User: The target is a CoA-binding domain protein from Synergistota.

Target sequence: MNMEEIIESYVCRPCKVAVIGASQKQDRPVFGVMEYLKGQNFDLYPVNPSIAGEEVLGFLCYSSLSEVPENVDVVCLFVSPRHQEPILEEIRKLPYKPVVWMQPGAENDEAERKLTEEGYTVVKGACIMMTHQVYCAGD

Starting nanobody, numbered sequentially along the chain: QVQLVESGGGLVQVGGSLRLSCVVSGSIRKNGIWGWYRQAPGKRREMVADIAPSLGTLYAGSVKGRFTISRDNAKKTSYLQMNNVKPEDTGVYYCRLGLFSSYWGQGTQVTVSS

The predicted pose of the binder on its target:
């Protein structure tokens, strides 16, 4: 899958996004990104064990990716590389392969390389909100 | 009109390096997606690498860690640095400028010999 197909299918078209490291705190970058994506009619699935069972921007927060009751199109990582190993293992256990999106601060070169070799589409070094603003908000 | 011209192809030994260049003439959209694609004999054309201003880089799994895409906006040029080449890297390499419409170069042959 090329970058244009990723943008058209997963960014400019509202889809189902698991948000790993979601937060209720308005000063966190993840909150602003979630708020933007909600305004663009994305279906969000916040994942954070610390606030599981609570809501973020009206979306129920799950304890883990495996608890999300639907297949998601994108797994968007906001957690730093040193905290990623549990979520990377959950992704590999899914019966399907979502796009793995590593937000700024969550870039993991080794994980990107391995997941790409395993047949995943991995986006690294880009903000999904800014990508939508550049490519999807009209030309 | 936008025109793309590749250069730098040729014969390279297994484990060697080669640098491909793609010069773009004409008006360039600032948010365009620059890419390198290749077509091996008897196979479909496949994405090798993409680069975009606000999205970074994307690589095919078969080349990740060995190939590097870059761009020089002042020279309107895209580069593909190919390191540690393998026989399966043999093919015609095409540069692309995309987003909604696609512009393609004529292609440059890369042949990896043992």
């Amino acid at each position: 899958m090329n970058m244009e197909e990723i943008i058209e299918s997963y960014v400019c078209r509202p889809c189902k996004v698991a948000v790993i490291g979601a937060s209720q705190k308005q000063d966190r970058p993840v909150f602003g990104v979630m708020e933007y994506l909600k305004g663009q009619n994305f279906d969000l699935y916040p994942v954070n064990p610390s606030i599981a069972g609570e809501e973020v921007l009206g979306f129920l927060c799950y304890s883990s990716l495996s608890e999300v009751p639907e297949n998601v199109d994108v797994v968007c990582l906001f957690v730093s590389p040193r905290h990623q190993e549990p979520i990377l293992e959950e992704i590999r256990k899914l019966p399907y392969k979502p796009v793995v999106w590593m937000q700024p601060g969550a870039e993991n070169d080794e994980a990107e390389r391995k997941l790409t070799e395993e047949g995943y589409t991995v986006v690294k070094g880009a903000c999904i909100m800014m990508t939508h603003q550049v490519y999807c908000a009209g030309d | 009109q936008v025109q793309l011209v590749e250069s730098g192809g040729g014969l390279v030994q297994v484990g060697g390096s080669l640098r491909l260049s793609c010069v773009v003439s004409g008006s360039i959209r600032k948010n365009g997606i620059w890419g390198w694609y290749r077509q091996a004999p008897g196979k479909r054309r496949e994405m090798v690498a993409d680069i975009a201003p606000s999205l970074g880089t994307l690589y095919a799994g078969s080349v990740k860690g060995r190939f590097t895409i870059s761009r020089d906006n002042a020279k309107k040029t895209s580069y593909l640095q190919m390191n540690n080449v393998k026989p399966e890297d043999t093919g015609v390499y095409y540069c692309r400028l995309g987003l909604f419409s696609s512009y393609w170069g004529q292609g440059t042959q890369v042949t990896v010999s043992s």

Model: All structures and outcomes here come from computed predictions, with no affinity measured.

User: What does the nanobody mutant G56R/R96H do?

Model: Gly56 in CDR2 grazes the target's Met3, and Arg96 in CDR3 forms a salt bridge with its Glu4. The mutant scores below the starting design, which remains the incumbent, and has no reliable pose. A mostly neutral histidine probably weakens the bridge, though bulk at 56 could also matter.

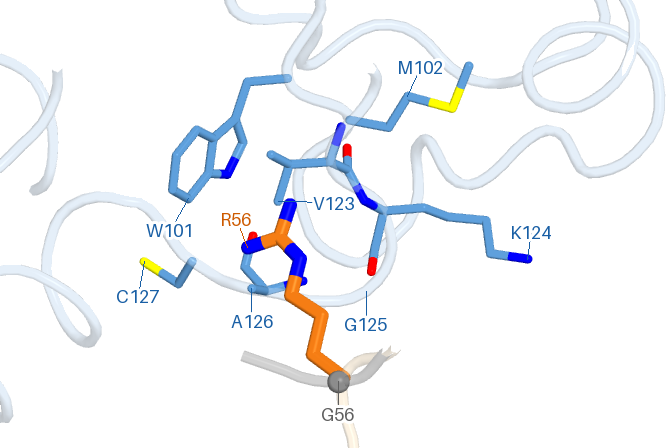
G56R overlaid on the earlier pose near target Trp101, Val123 and Lys124, with the old side chain gray, the new one orange and target residues blue. Each close-up shows one of several predicted models, with close polar atoms joined by dashes; some don't hold up in repeat predictions, and the text doesn't count them.

User: What about I33K?

Model: Ile33 in CDR1 rests against the target's Met3 and Glu4. The modelled interface deteriorates, leaving the placement uncertain. Lysine might pair with Glu4, but putting charge beside Met3 may cost more.

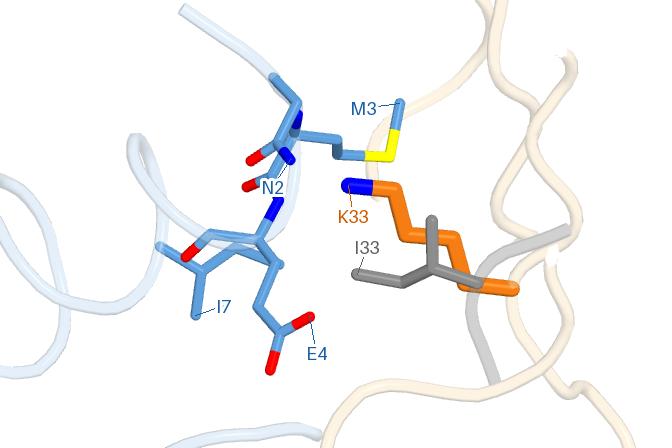
I33K overlaid on the earlier pose near target Met3 and Glu4.

User: And L58A?

Model: Leu58 in CDR2 covers the target's Asn2 and Met3. Predicted binding is weaker, and no convincing pose emerges. Alanine is probably too short to shield Met3.

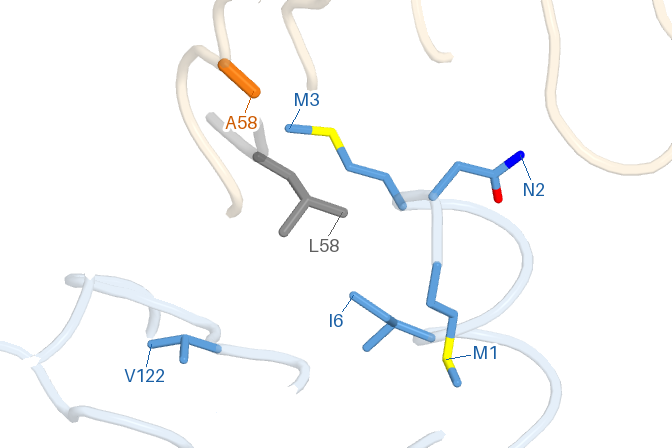
L58A near target Asn2, Met3 and Ile6.

User: How does D50N fare?

Model: Asp50 in CDR2 lies against the target's Met3 and hydrogen-bonds to its backbone. By the model, the mutant is less likely to bind, and its pose is unresolved. Near the start of a helix, where backbone NH groups are exposed, a carboxylate may be a better acceptor than an amide.

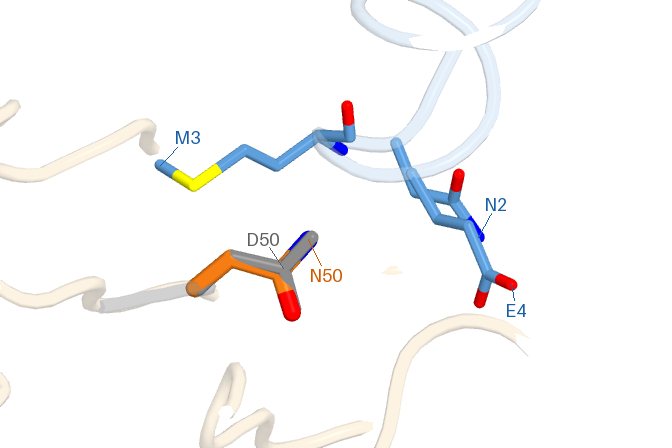
D50N overlaid on the earlier pose near target Asn2, Met3 and Glu4.

User: What happens with G98N?

Model: Gly98 in CDR3 only brushes the target's Glu4. This mutant scores below the incumbent, without a dependable pose. A side chain here may disturb the neighbouring backbone at 99 and 100, which hydrogen-bonds to Glu4.

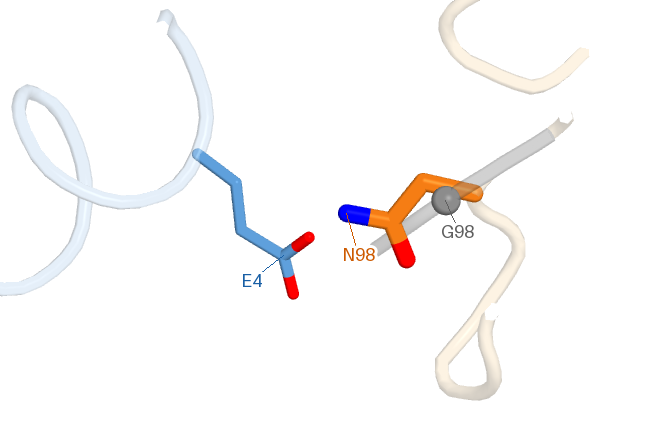
G98N overlaid on the earlier pose near target Glu4.

User: And N31W?

Model: Asn31 in CDR1 contacts the target's Tyr135 and makes a backbone hydrogen bond to it. Predicted binding is weaker, with no clear placement. Tryptophan may be too bulky for this loop position.

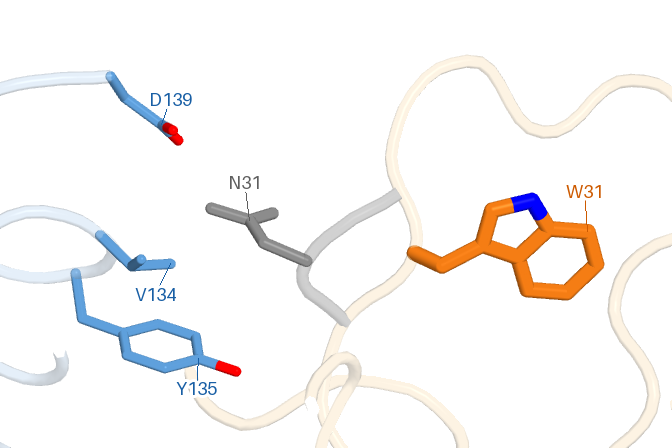
N31W overlaid on the earlier pose near target Val134 and Tyr135.

User: What does L55F do?

Model: Leu55 in CDR2 sits among the target's Met3, Ile7, Trp101, Ala126 and Thr131. The modelled interface improves, and this mutant becomes the incumbent. Phe55 keeps those partners and reaches Val123, suggesting that the ring fills a largely hydrophobic pocket more completely. Elsewhere, the nanobody's Ser54 now meets target Val134, while its Phe100 loses the backbone bond to Glu4.

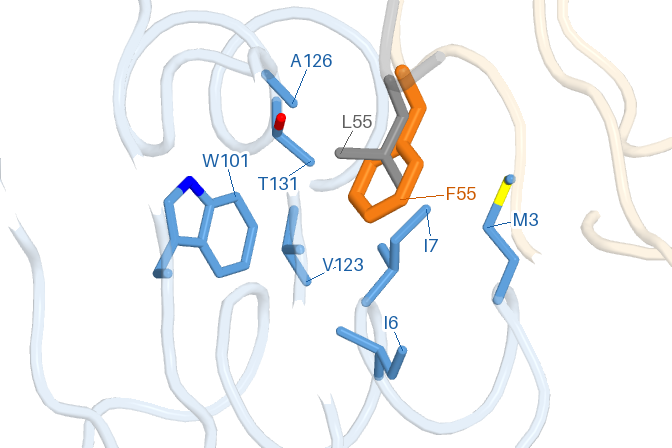
L55F among target Met3, Ile7, Trp101 and Val123.

User: How about S54K/F55V?

Model: Ser54 in CDR2 touches the target's Val134, and Phe55 occupies the pocket. The mutant scores far below the incumbent and cannot be placed reliably. Valine probably underfills the pocket, but lysine beside a nonpolar surface may contribute.

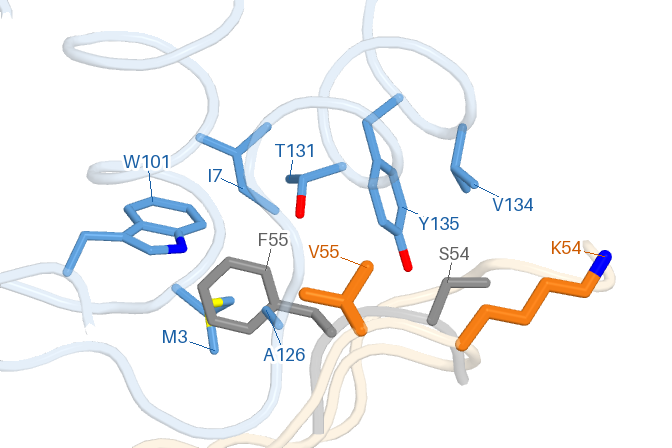
S54K/F55V near target Met3, Trp101 and Val134.

User: What about N31L?

Model: In the incumbent, Asn31 leans on the target's Tyr135. Predicted binding is much weaker, and the pose is uncertain. Leucine can ordinarily sit well against tyrosine, so the contacts leave this unexplained.

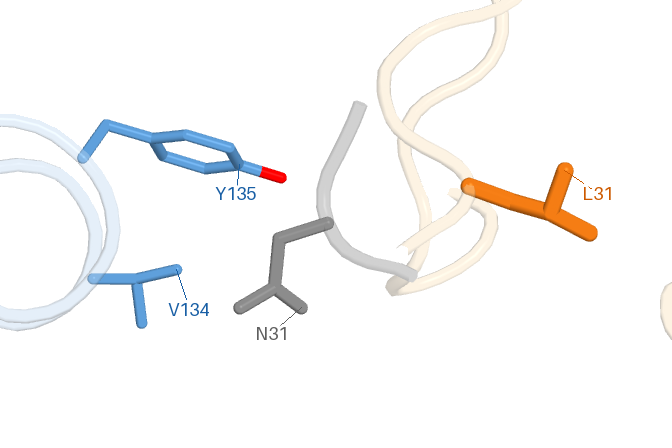
N31L overlaid on the earlier pose near target Val134 and Tyr135.

User: And S54Y/F100N?

Model: Ser54 touches the target's Val134, while Phe100 in CDR3 skims its Tyr135. The modelled interface improves greatly, making this the incumbent. Tyr54 spans target Met130 and Val134, whereas Asn100 only grazes Glu4. Wider coverage of that hydrophobic helix face is a plausible reason, but replacing a little-used phenylalanine may help too, and neither mutation appears alone.

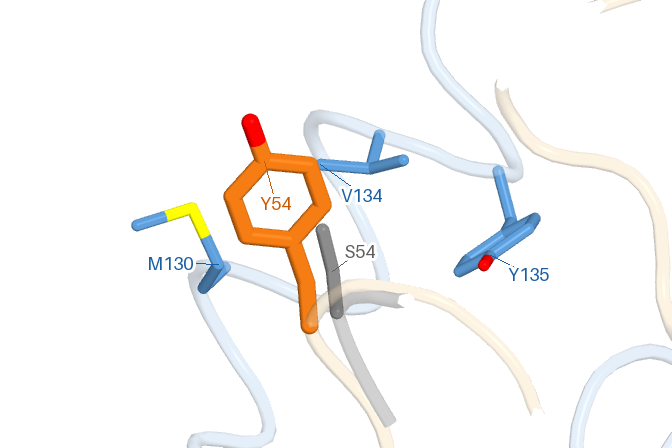
S54Y near target Met130, Val134 and Tyr135.

User: What does D50P/G56T do?

Model: Asp50 bonds to the backbone of the target's Met3, which Gly56 lightly touches. The mutant is far less likely to bind, by the model, and lacks a credible pose. Proline cannot replace that side-chain bond, and either mutation could distort CDR2.

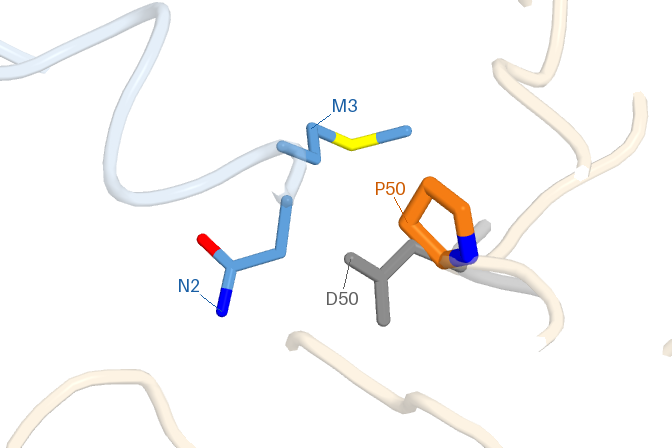
D50P overlaid on the earlier pose near target Asn2 and Met3.

User: How does L58T/L99W fare?

Model: Leu58 now covers the target's Asn2, Met3 and Ile6. Leu99 in CDR3 contacts Glu4 and Tyr135, with a backbone bond to Glu4. The mutant scores far below the incumbent. Trp99 keeps those interactions, reaches Ile7, Glu8 and Cys12, and bonds to Tyr135's backbone, while the nanobody's Ile33 also meets Tyr135. Thr58, however, retains just a glancing contact with Met3. Given L58A, that lost cover may outweigh the added contacts, though Trp99's own effect is unknown.

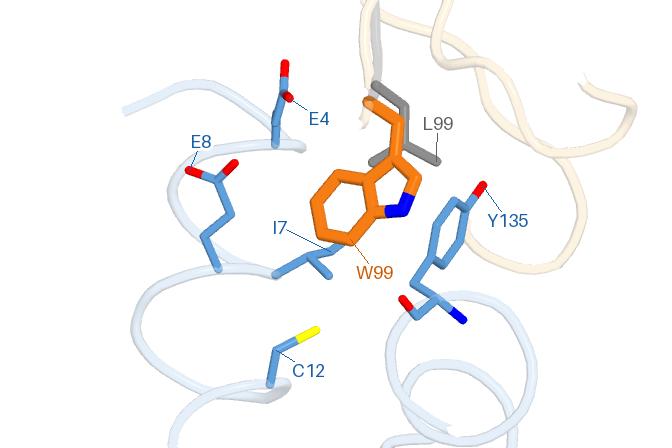
L99W near target Glu4, Ile7, Glu8, Cys12 and Tyr135.

User: What about I33L/F55I?

Model: Ile33 rests on the target's Met3 and Glu4, and Phe55 reaches into the pocket as far as Trp101 and Val123. The modelled interface deteriorates sharply. Leu33 keeps the same partners, but Ile55 loses Trp101 and Val123 while picking up Tyr135, and the nanobody's Leu99 gains Ile7. Shallower pocket filling is the likelier cause, although the mutations are not separated.

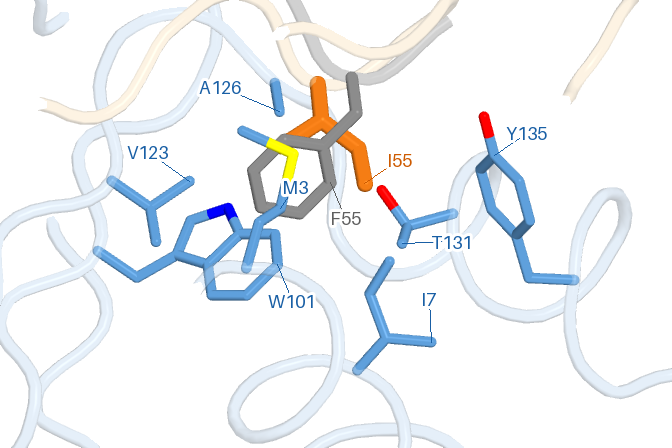
F55I near target Met3, Trp101, Val123 and Tyr135.

User: And N31L/G32S?

Model: Asn31 now contacts the target's Val134 and Tyr135, with a backbone bond to the latter, while neighbouring Gly32 has no consistent partner. Predicted binding is stronger, so this becomes the incumbent. Leu31 keeps both contacts but loses the bond, and Ser32 likewise has no steady partner. N31L alone scored far lower on an earlier design, so context seems to matter. Ser32 might shape CDR1 to suit leucine, or the intervening S54Y/F100N might change the fit.

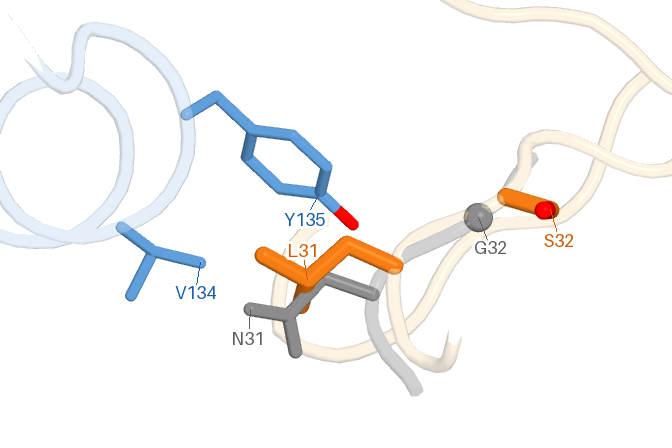
N31L/G32S near target Val134 and Tyr135.

User: What happens with A52V/Y59L?

Model: Both lie in CDR2, where Ala52 brushes the target's Met3 and Tyr135, and Tyr59 skims its Thr116. The mutant scores far below the incumbent, with no trustworthy pose. Such light contacts explain little, but valine may crowd the loop, or Tyr59 may support the nanobody's fold.

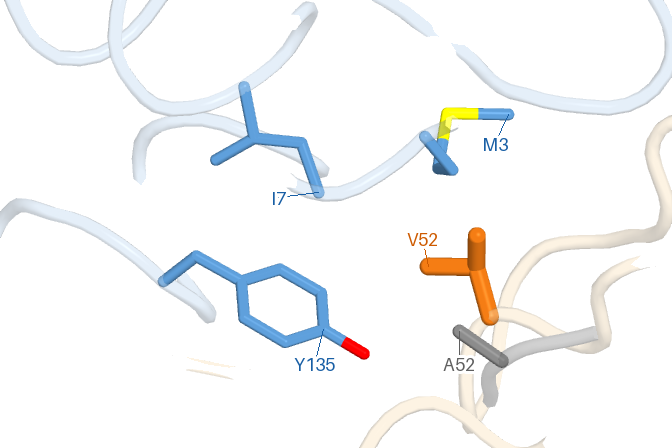
A52V near target Met3, Ile7 and Tyr135.

User: And L58E?

Model: Leu58 lies over the target's Asn2, Met3 and Ile6. By the model, the mutant is much less likely to bind, and its placement is unresolved. Glutamate probably brings an unwelcome charge to a patch that needs nonpolar cover.

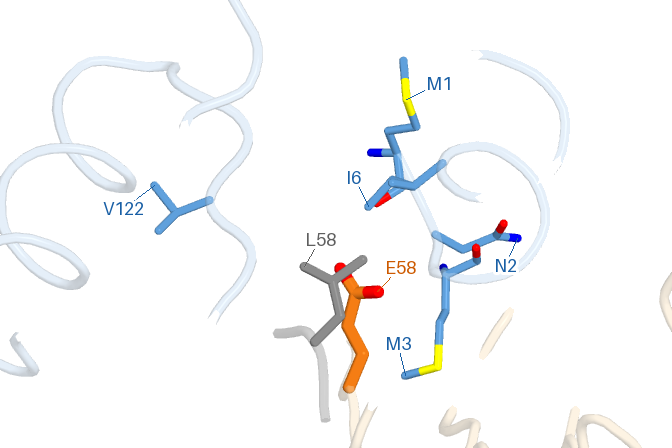
L58E near target Asn2, Met3 and Ile6.

User: Which design is best overall, and what does this target want?

Model: The best carries N31L/G32S/S54Y/L55F/F100N. It scores far above the start and has a confidently predicted interface.

Final sequence: QVQLVESGGGLVQVGGSLRLSCVVSGSIRKLSIWGWYRQAPGKRREMVADIAPYFGTLYAGSVKGRFTISRDNAKKTSYLQMNNVKPEDTGVYYCRLGLNSSYWGQGTQVTVSS

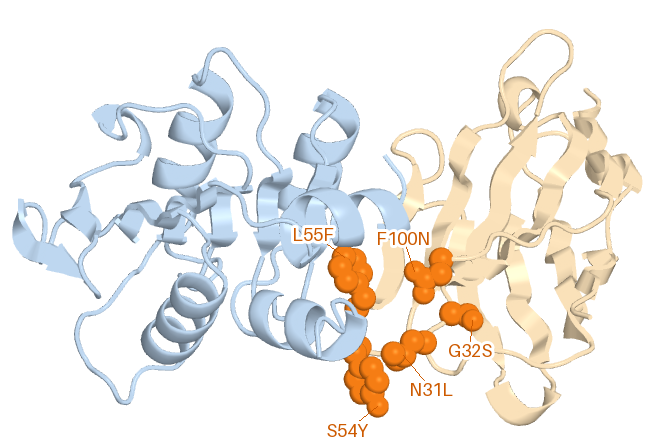
The final complex, with the target pale blue, the nanobody pale orange and side chains that differ from the start as orange spheres.

The predictions favor hydrophobic cover around the target's Met3. Phenylalanine at nanobody position 55 reaches Trp101 and Val123, while Leu58 and Ile33 flank Met3. Tyr54 and Leu31 extend the interface over target Met130, Val134 and Tyr135, although each helps only as part of a double mutant.

Polar anchors hold the target's N-terminus: the nanobody's Asp50 bonds to the Met3 backbone, Tyr37 to Asn2, and Arg96 and the backbone at 99 and 100 to Glu4. Framework Lys64 adds a salt bridge to target Glu112, though it and Tyr37 are never varied.

The predictions argue against charge at 33 or 58, shortening 58, replacing Asp50, tryptophan at 31 and asparagine at 98. With less certainty, since the evidence comes from paired mutations, they also favor keeping Arg96, keeping 52 and 56 small, and avoiding valine or isoleucine at 55.